User: The target is peptidyl-prolyl cis-trans isomerase C from Poriferisphaera corsica: MARAVASHILVSTEAEALELKKEIDAGVSSFADLAKQKSQCPSGRAGGSLGEFGQGDMVPEFDAVVFGDIELGKVSEPVKTQFGYHLLIVEKRIG

The starting binder is a 76-residue minibinder: SSLSRAEFVRLIRSLMKMPISAEDQRVLRRALRDFLRANRGRRRLSVRDFVRFAKREYPDSGFDWDFFLRMAERLQ

Here is the predicted structure of the unmutated complex.
Amino acid sequence: MARAVASHILVSTEAEALELKKEIDAGVSSFADLAKQKSQCPSGRAGGSLGEFGQGDMVPEFDAVVFGDIELGKVSEPVKTQFGYHLLIVEKRIG
Amino acid sequence: SSLSRAEFVRLIRSLMKMPISAEDQRVLRRALRDFLRANRGRRRLSVRDFVRFAKREYPDSGFDWDFFLRMAERLQ
């Protein structure tokens, strides 16, 4: 089964997610710093780190992006889930 | 507020799909199992009672039960 190492930022609105992505892409702020400042998820304290997990472990919308073709190290477009809007980075995929 | 046992289990299992660490998922799974055992005769269960139980039984877990409660309330 495929596995990945990834990080995420969880916010309430698409507008906030887009603003944070813009800041990261422009080099104004790092993903990890914004996760600590803005993420609603406890992983924000660790810069958004989720560690290693398996395909299917996370909600489907999140899973599809992580195990899709997004370039490693790139910040995703906002991913809508029942929990809110996620920005995510895939550090690596295994298997 | 209170849910049937089936509704409660479905809600908690849905929340187990949140992007959270493997350690946090294991704590949540254990807490659910223990809570259901401790409340075997109850027809109605609540997320607030679950969180109260989990905070009492897992005081050193590091799991953010207040975050969990906020998410659960959002999904209800």

Where do they meet?

Reply: The binder's Pro19, in the loop after helix 1, sits in a pocket formed by target His8, Leu50, Met58, Phe62 and His86. Binder helix 1 reaches target Gly56, Met58, Val59 and Gln82, while helix 4 lies against target Gln40, Cys41, Pro42, Gln82 and Phe83. All structures and binding effects here are computed, not measured.

User: What does Ile20Val+Ala22Leu do to the binder?

Reply: Predicted affinity falls, so the starting design remains the parent, the running best against which mutants are compared. In helix 2, Leu22 reaches target Phe53, which alanine does not, while loop residue 20 still only grazes the target. These contacts don't explain the loss.

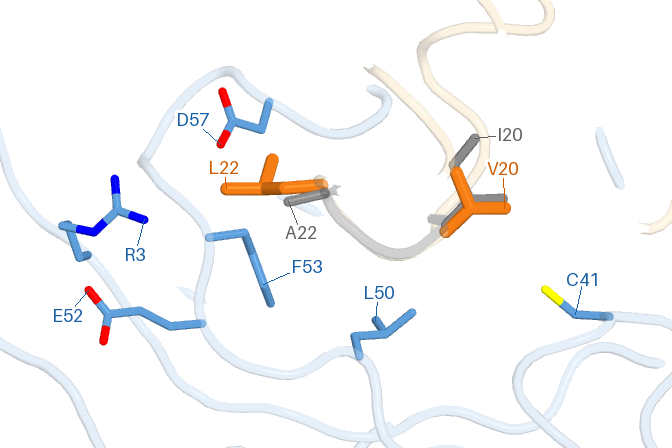
Ile20Val+Ala22Leu near target Leu50 and Phe53, with old side chains gray, new ones orange and target residues blue. Each close-up shows one of several predicted models, with close polar atoms joined by dashes; a bond that most other predictions lack is treated as absent in the text.

User: And Ser14Thr+Pro19Ala?

Reply: This mutant is a far poorer predicted binder and cannot be placed reliably. In the parent, Ser14 in helix 1 hydrogen-bonds to target Gln82, and Pro19's backbone to target His8. Alanine probably underfills the pocket and loosens the loop, though threonine may contribute.

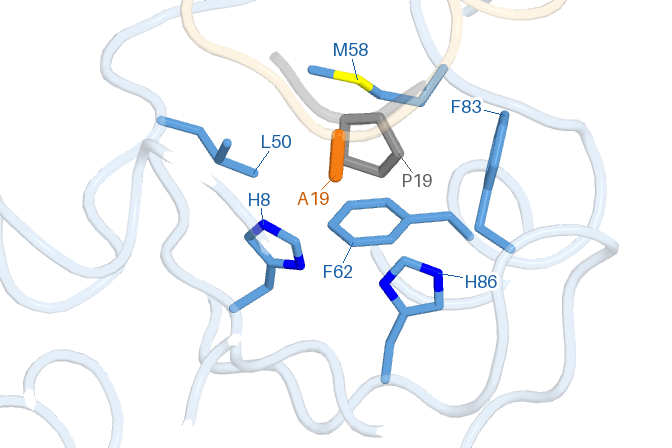
Pro19Ala among target His8, Leu50, Met58 and Phe62.

User: What about Met18Ile+Ile20Leu+Phe67Leu?

Reply: It is predicted to destabilize the complex. In the loop, Ile18 adds target Cys41 and Leu20 reaches target Pro42. But in helix 4, Leu67 keeps only target Gln40, losing Cys41 and Pro42, and helix 1's hydrogen bonds to target Gln82 and Gly56 disappear. Those losses may outweigh the gains.

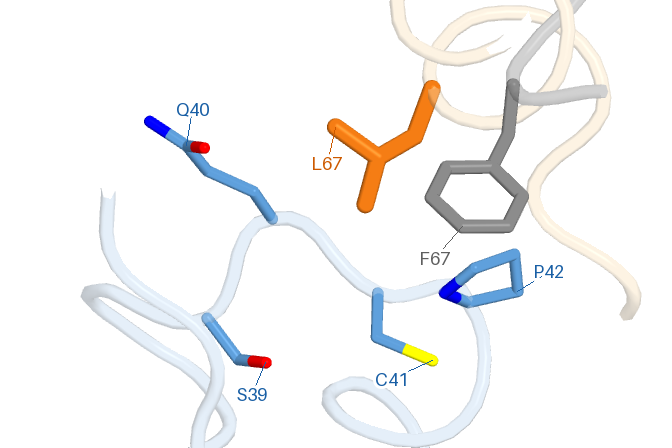
Phe67Leu beside target Gln40, Cys41 and Pro42.

User: How does Lys17Asn+Gln25Met+Asp64Glu fare?

Reply: It is inferior by the score. Asn17 in helix 1 retains target Met58 and Val59 but loses lysine's hydrogen bond to Gly56. Met25 in helix 2 makes no lasting contact, and loop residue 64 still touches target Pro42. Binder Ser14 and Leu75 also lose contacts, so the cause is unclear.

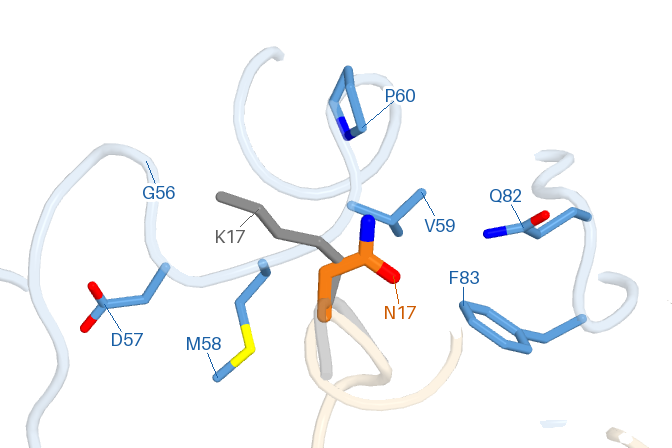
Lys17Asn near target Gly56, Met58 and Val59.

User: Lys17Gln+Pro19Met?

Reply: Predicted affinity falls sharply, and no dependable binding arrangement emerges. Methionine is hydrophobic, but lacks the compact ring that seems to suit the pocket.

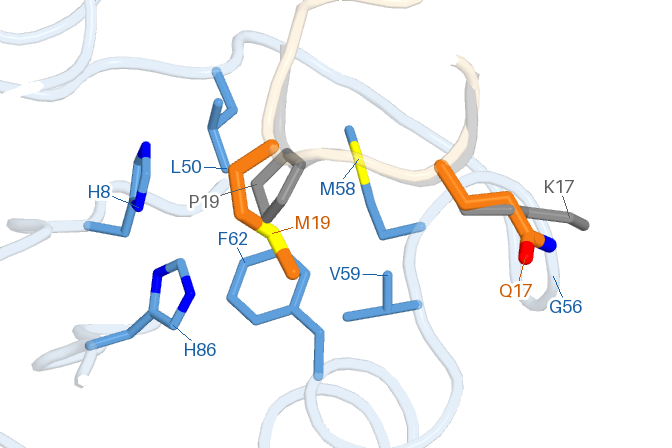
Pro19Met+Lys17Gln near target His8, Met58 and Val59.

User: What happens with Lys17Met+Pro19Phe?

Reply: The pair is predicted to be severely damaging. The binder shifts: Phe19 loses the hydrogen bond to target His8 and lies against target Leu10, Cys41, Phe83 and His86, while Met17 moves toward target Phe53 and Asp57. The aromatic ring may be too large for proline's place.

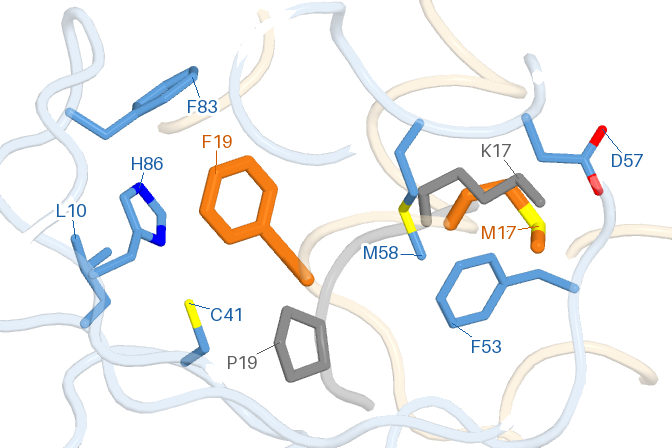
Pro19Phe+Lys17Met near target Leu10, Phe53 and Phe83, with the old binder overlaid on the new pose.

User: And Lys17Trp+Met18Ile+Phe67Tyr?

Reply: This is a much poorer predicted binder, with no trustworthy placement despite retaining Pro19. Tryptophan could crowd target Met58 and Val59, where lysine lies, but the three edits cannot be separated.

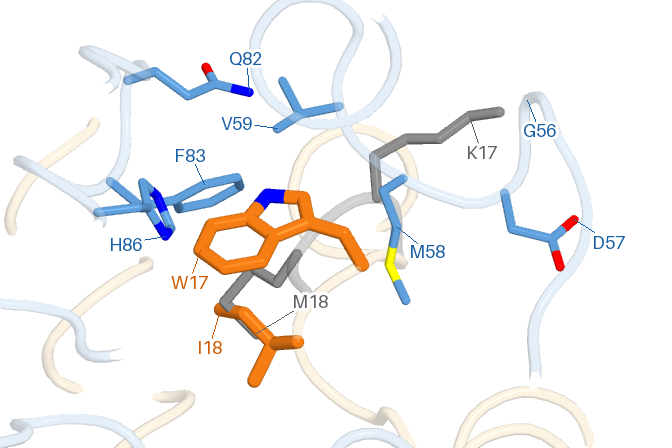
Lys17Trp+Met18Ile near target Met58, Val59 and Phe83, overlaid on the parent's pose.

User: What of Pro19Ile+Ile20Val+Leu75Ala?

Reply: They are predicted to destabilize the complex greatly, leaving its geometry uncertain. Branched isoleucine may fit the pocket badly, and alanine in helix 4 probably cannot reach target Gln82 and Phe83 as Leu75 does.

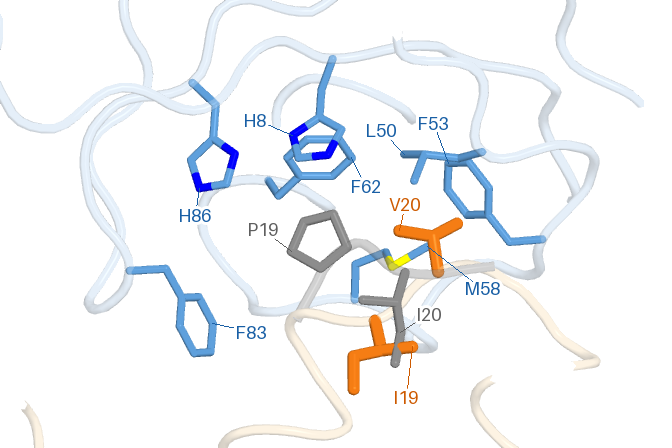
Pro19Ile+Ile20Val near target His8, Leu50 and Met58, overlaid on the parent's pose.

User: Pro19Asp+Leu75Pro?

Reply: The mutant is far inferior by the score, and its position is unresolved. Aspartate would bury a charge in a largely hydrophobic pocket, and proline could disrupt the end of helix 4.

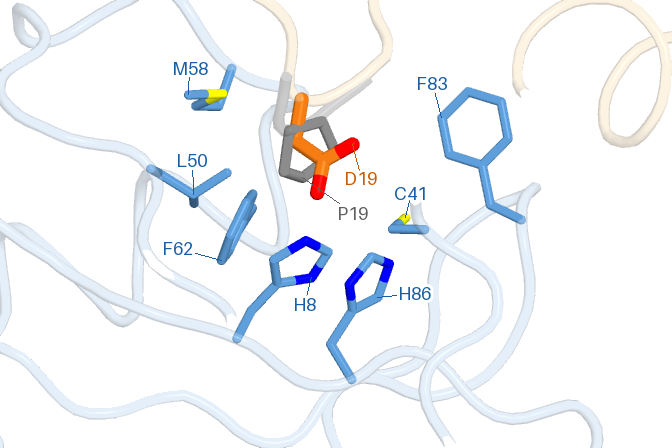
Pro19Asp among target His8, Leu50 and Phe62.

User: How about Asp64Trp+Phe67Tyr?

Reply: Predicted affinity falls. Trp64 still touches target Pro42, but Tyr67 trades target Cys41 and Pro42 for Leu10. Binder Arg74 and Leu75 let go of target Phe83. The added bulk may displace helix 4, a cost that a new salt bridge between binder Asp24 and target Arg45 apparently does not repay.

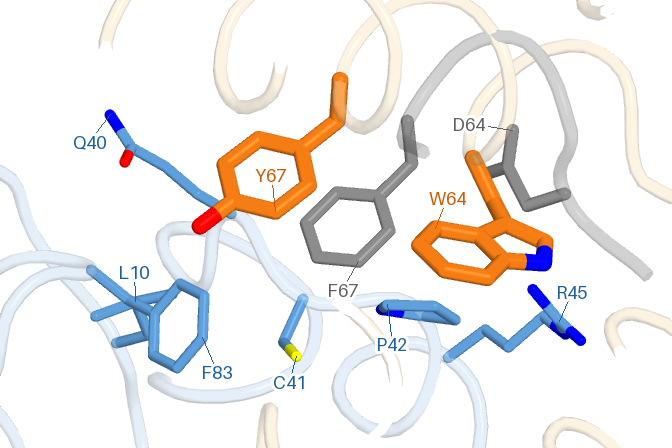
Phe67Tyr+Asp64Trp near target Leu10, Pro42 and Arg45.

User: What does Leu15Met+Lys17Gly+Lys55Arg do?

Reply: It is predicted to be advantageous and becomes the parent. Gly17 gives up lysine's side-chain contacts but keeps the backbone hydrogen bond to target Val59. Met15 in helix 1 only brushes target Phe83, and Arg55 in helix 3 has no regular target partner. Elsewhere, binder Asp64 gains a salt bridge to target Arg45, which may help, though no single edit can be credited.

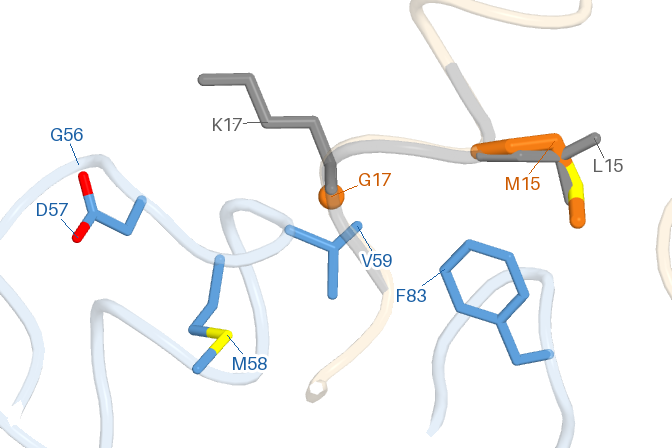
Lys17Gly+Leu15Met near target Val59 and Phe83.

User: And Pro19Met+Leu75Lys?

Reply: Predicted affinity drops steeply, with no credible docking. Methionine again replaces the ring in the pocket, while lysine brings a charge beside target Phe83, where leucine offers a nonpolar surface. Either could hurt.

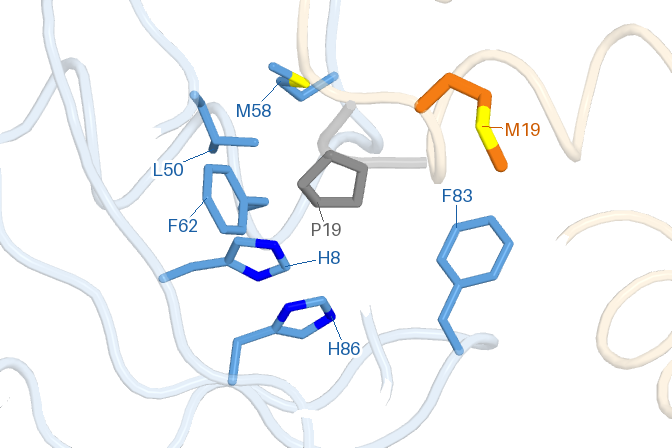
Pro19Met among target His8, Leu50 and Phe62, overlaid on the parent's pose.

User: Asp64Tyr+Leu75Phe?

Reply: This mutant is a far poorer predicted binder. Phe75 touches target Gln82 and Phe83 just as leucine does. Tyr64 keeps target Pro42 but, being neutral, forfeits the salt bridge to Arg45. That is a plausible cause, although Phe75's bulk may also matter.

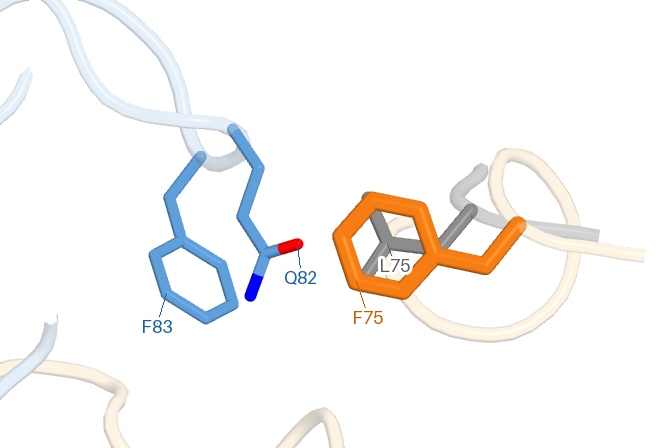
Leu75Phe beside target Gln82 and Phe83.

User: What about Gly17Asp+Pro19Ile+Arg74Ala?

Reply: The combination is predicted to be highly damaging, and the binder finds no convincing seat. Arg74 in helix 4 only skims target Gln40 and Phe83 in this parent, so suspicion falls more on losing Pro19, or on placing an acid near target Asp57.

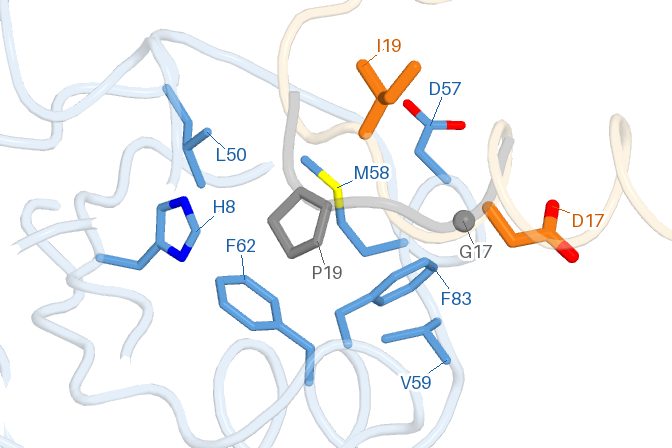
Pro19Ile+Gly17Asp near target His8, Asp57 and Val59, overlaid on the parent's pose.

User: How does Ala22Leu+Gln25Asn fare?

Reply: Predicted affinity rises, and both edits carry forward. Ala22 only grazes target Leu50 and Glu52, whereas Leu22 rests against Phe53 and Asp57, plausibly adding hydrophobic burial. Asn25 loses glutamine's faint contacts, and Pro19 slips off target Met58. Leu22 also appears in the earlier, poorer mutant with Val20, so its value may depend on context.

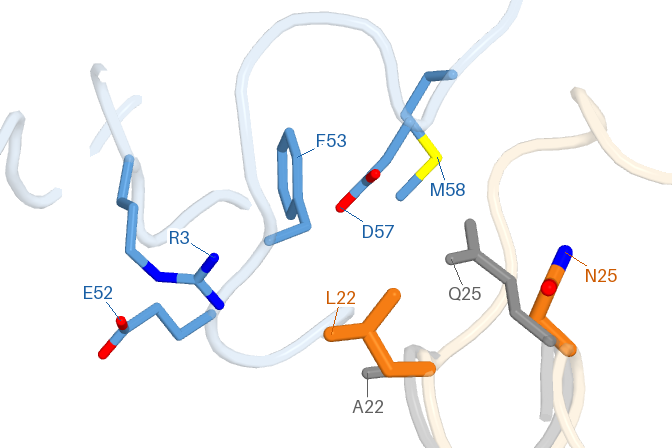
Ala22Leu+Gln25Asn near target Phe53, Asp57 and Met58.

User: And Asn25Gln+Leu28Phe?

Reply: It is inferior by the score. Gln25 again brushes target Asp57 and Met58, and residue 28, also in helix 2, stays clear of the target. Binder Pro19 loses target Leu50, so the effect may be indirect.

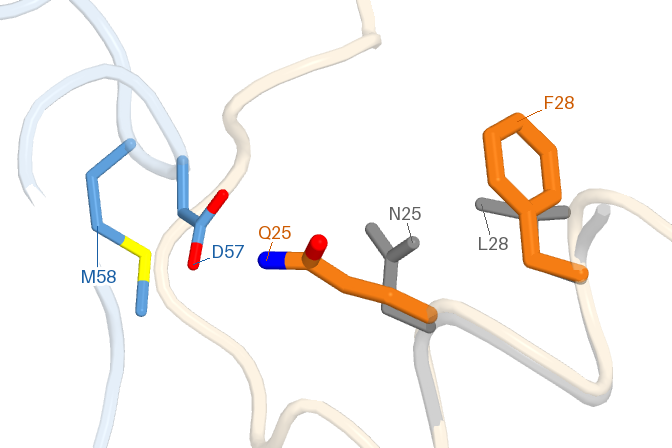
Asn25Gln+Leu28Phe with target Asp57 and Met58.

User: Met18Phe+Pro19Gln+Leu22Arg?

Reply: These are predicted to destabilize the complex severely, and no placement is reliable. Glutamine would put a flexible polar chain in the pocket, arginine replaces the leucine against target Phe53, and phenylalanine may crowd target Phe83.

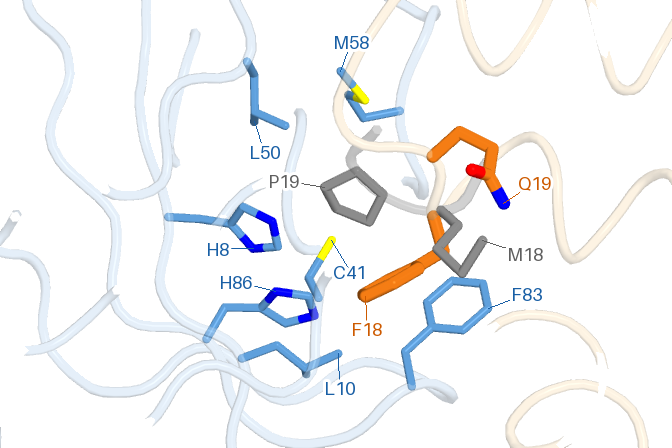
Pro19Gln+Met18Phe near target His8, Leu50 and Phe83, overlaid on the parent's pose.

User: What does Ile20Val+Phe67Met do?

Reply: It is a better predicted binder and becomes the parent. Val20 settles against target Pro42, and Met67 keeps target Gln40, Cys41 and Pro42 while releasing Leu10. Binder Met18 gains target Cys41 and Pro42, and Pro19 adds a backbone hydrogen bond to target Ser43, although helix 1's bonds to Gln82 and Val59 go. The slimmer side chains may together let the loop nestle closer to Pro42.

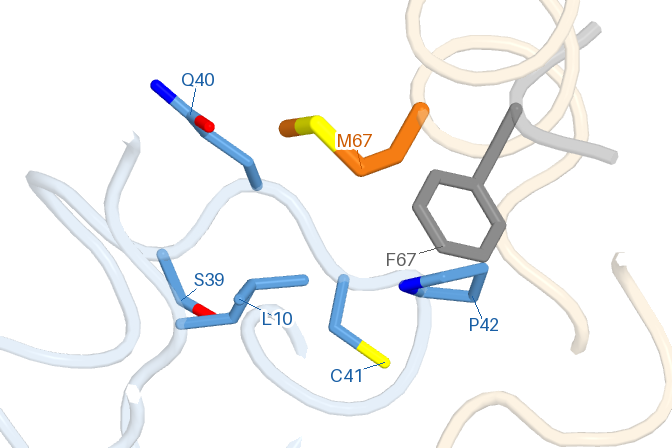
Phe67Met beside target Gln40, Cys41 and Pro42.

User: Which design is best overall?

Reply: That one, carrying Leu15Met+Lys17Gly+Ile20Val+Ala22Leu+Gln25Asn+Lys55Arg+Phe67Met. It is a far better predicted binder than the start, with a confidently modelled interface.

Its sequence is: SSLSRAEFVRLIRSMMGMPVSLEDNRVLRRALRDFLRANRGRRRLSVRDFVRFARREYPDSGFDWDMFLRMAERLQ

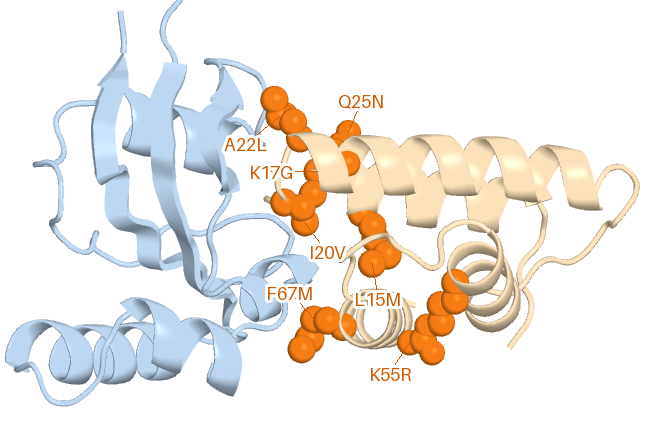
The final complex, with the target pale blue, the binder pale orange and changed side chains as orange spheres.

User: So what does this target want from a binder?

Reply: The predictions favor proline at binder position 19, filling the pocket and hydrogen-bonding through its backbone to target His8 and Ser43. Every mutant replacing it fares far worse, though each carries other edits too.

Around it, they favor moderately sized hydrophobic side chains: binder Met18, Val20 and Met67 around target Pro42, Leu22 against target Phe53, and Leu75 against target Phe83. Binder Asp64 supplies a negative charge for target Arg45, and Arg74 a hydrogen bond to target Gln40. Position 17 needs no long side chain.

The predictions argue against replacing Pro19, putting aromatics at 64 or tyrosine at 67, and exchanging Leu75 for something tiny, charged, bulky or helix-breaking, although these lessons all come from combined edits.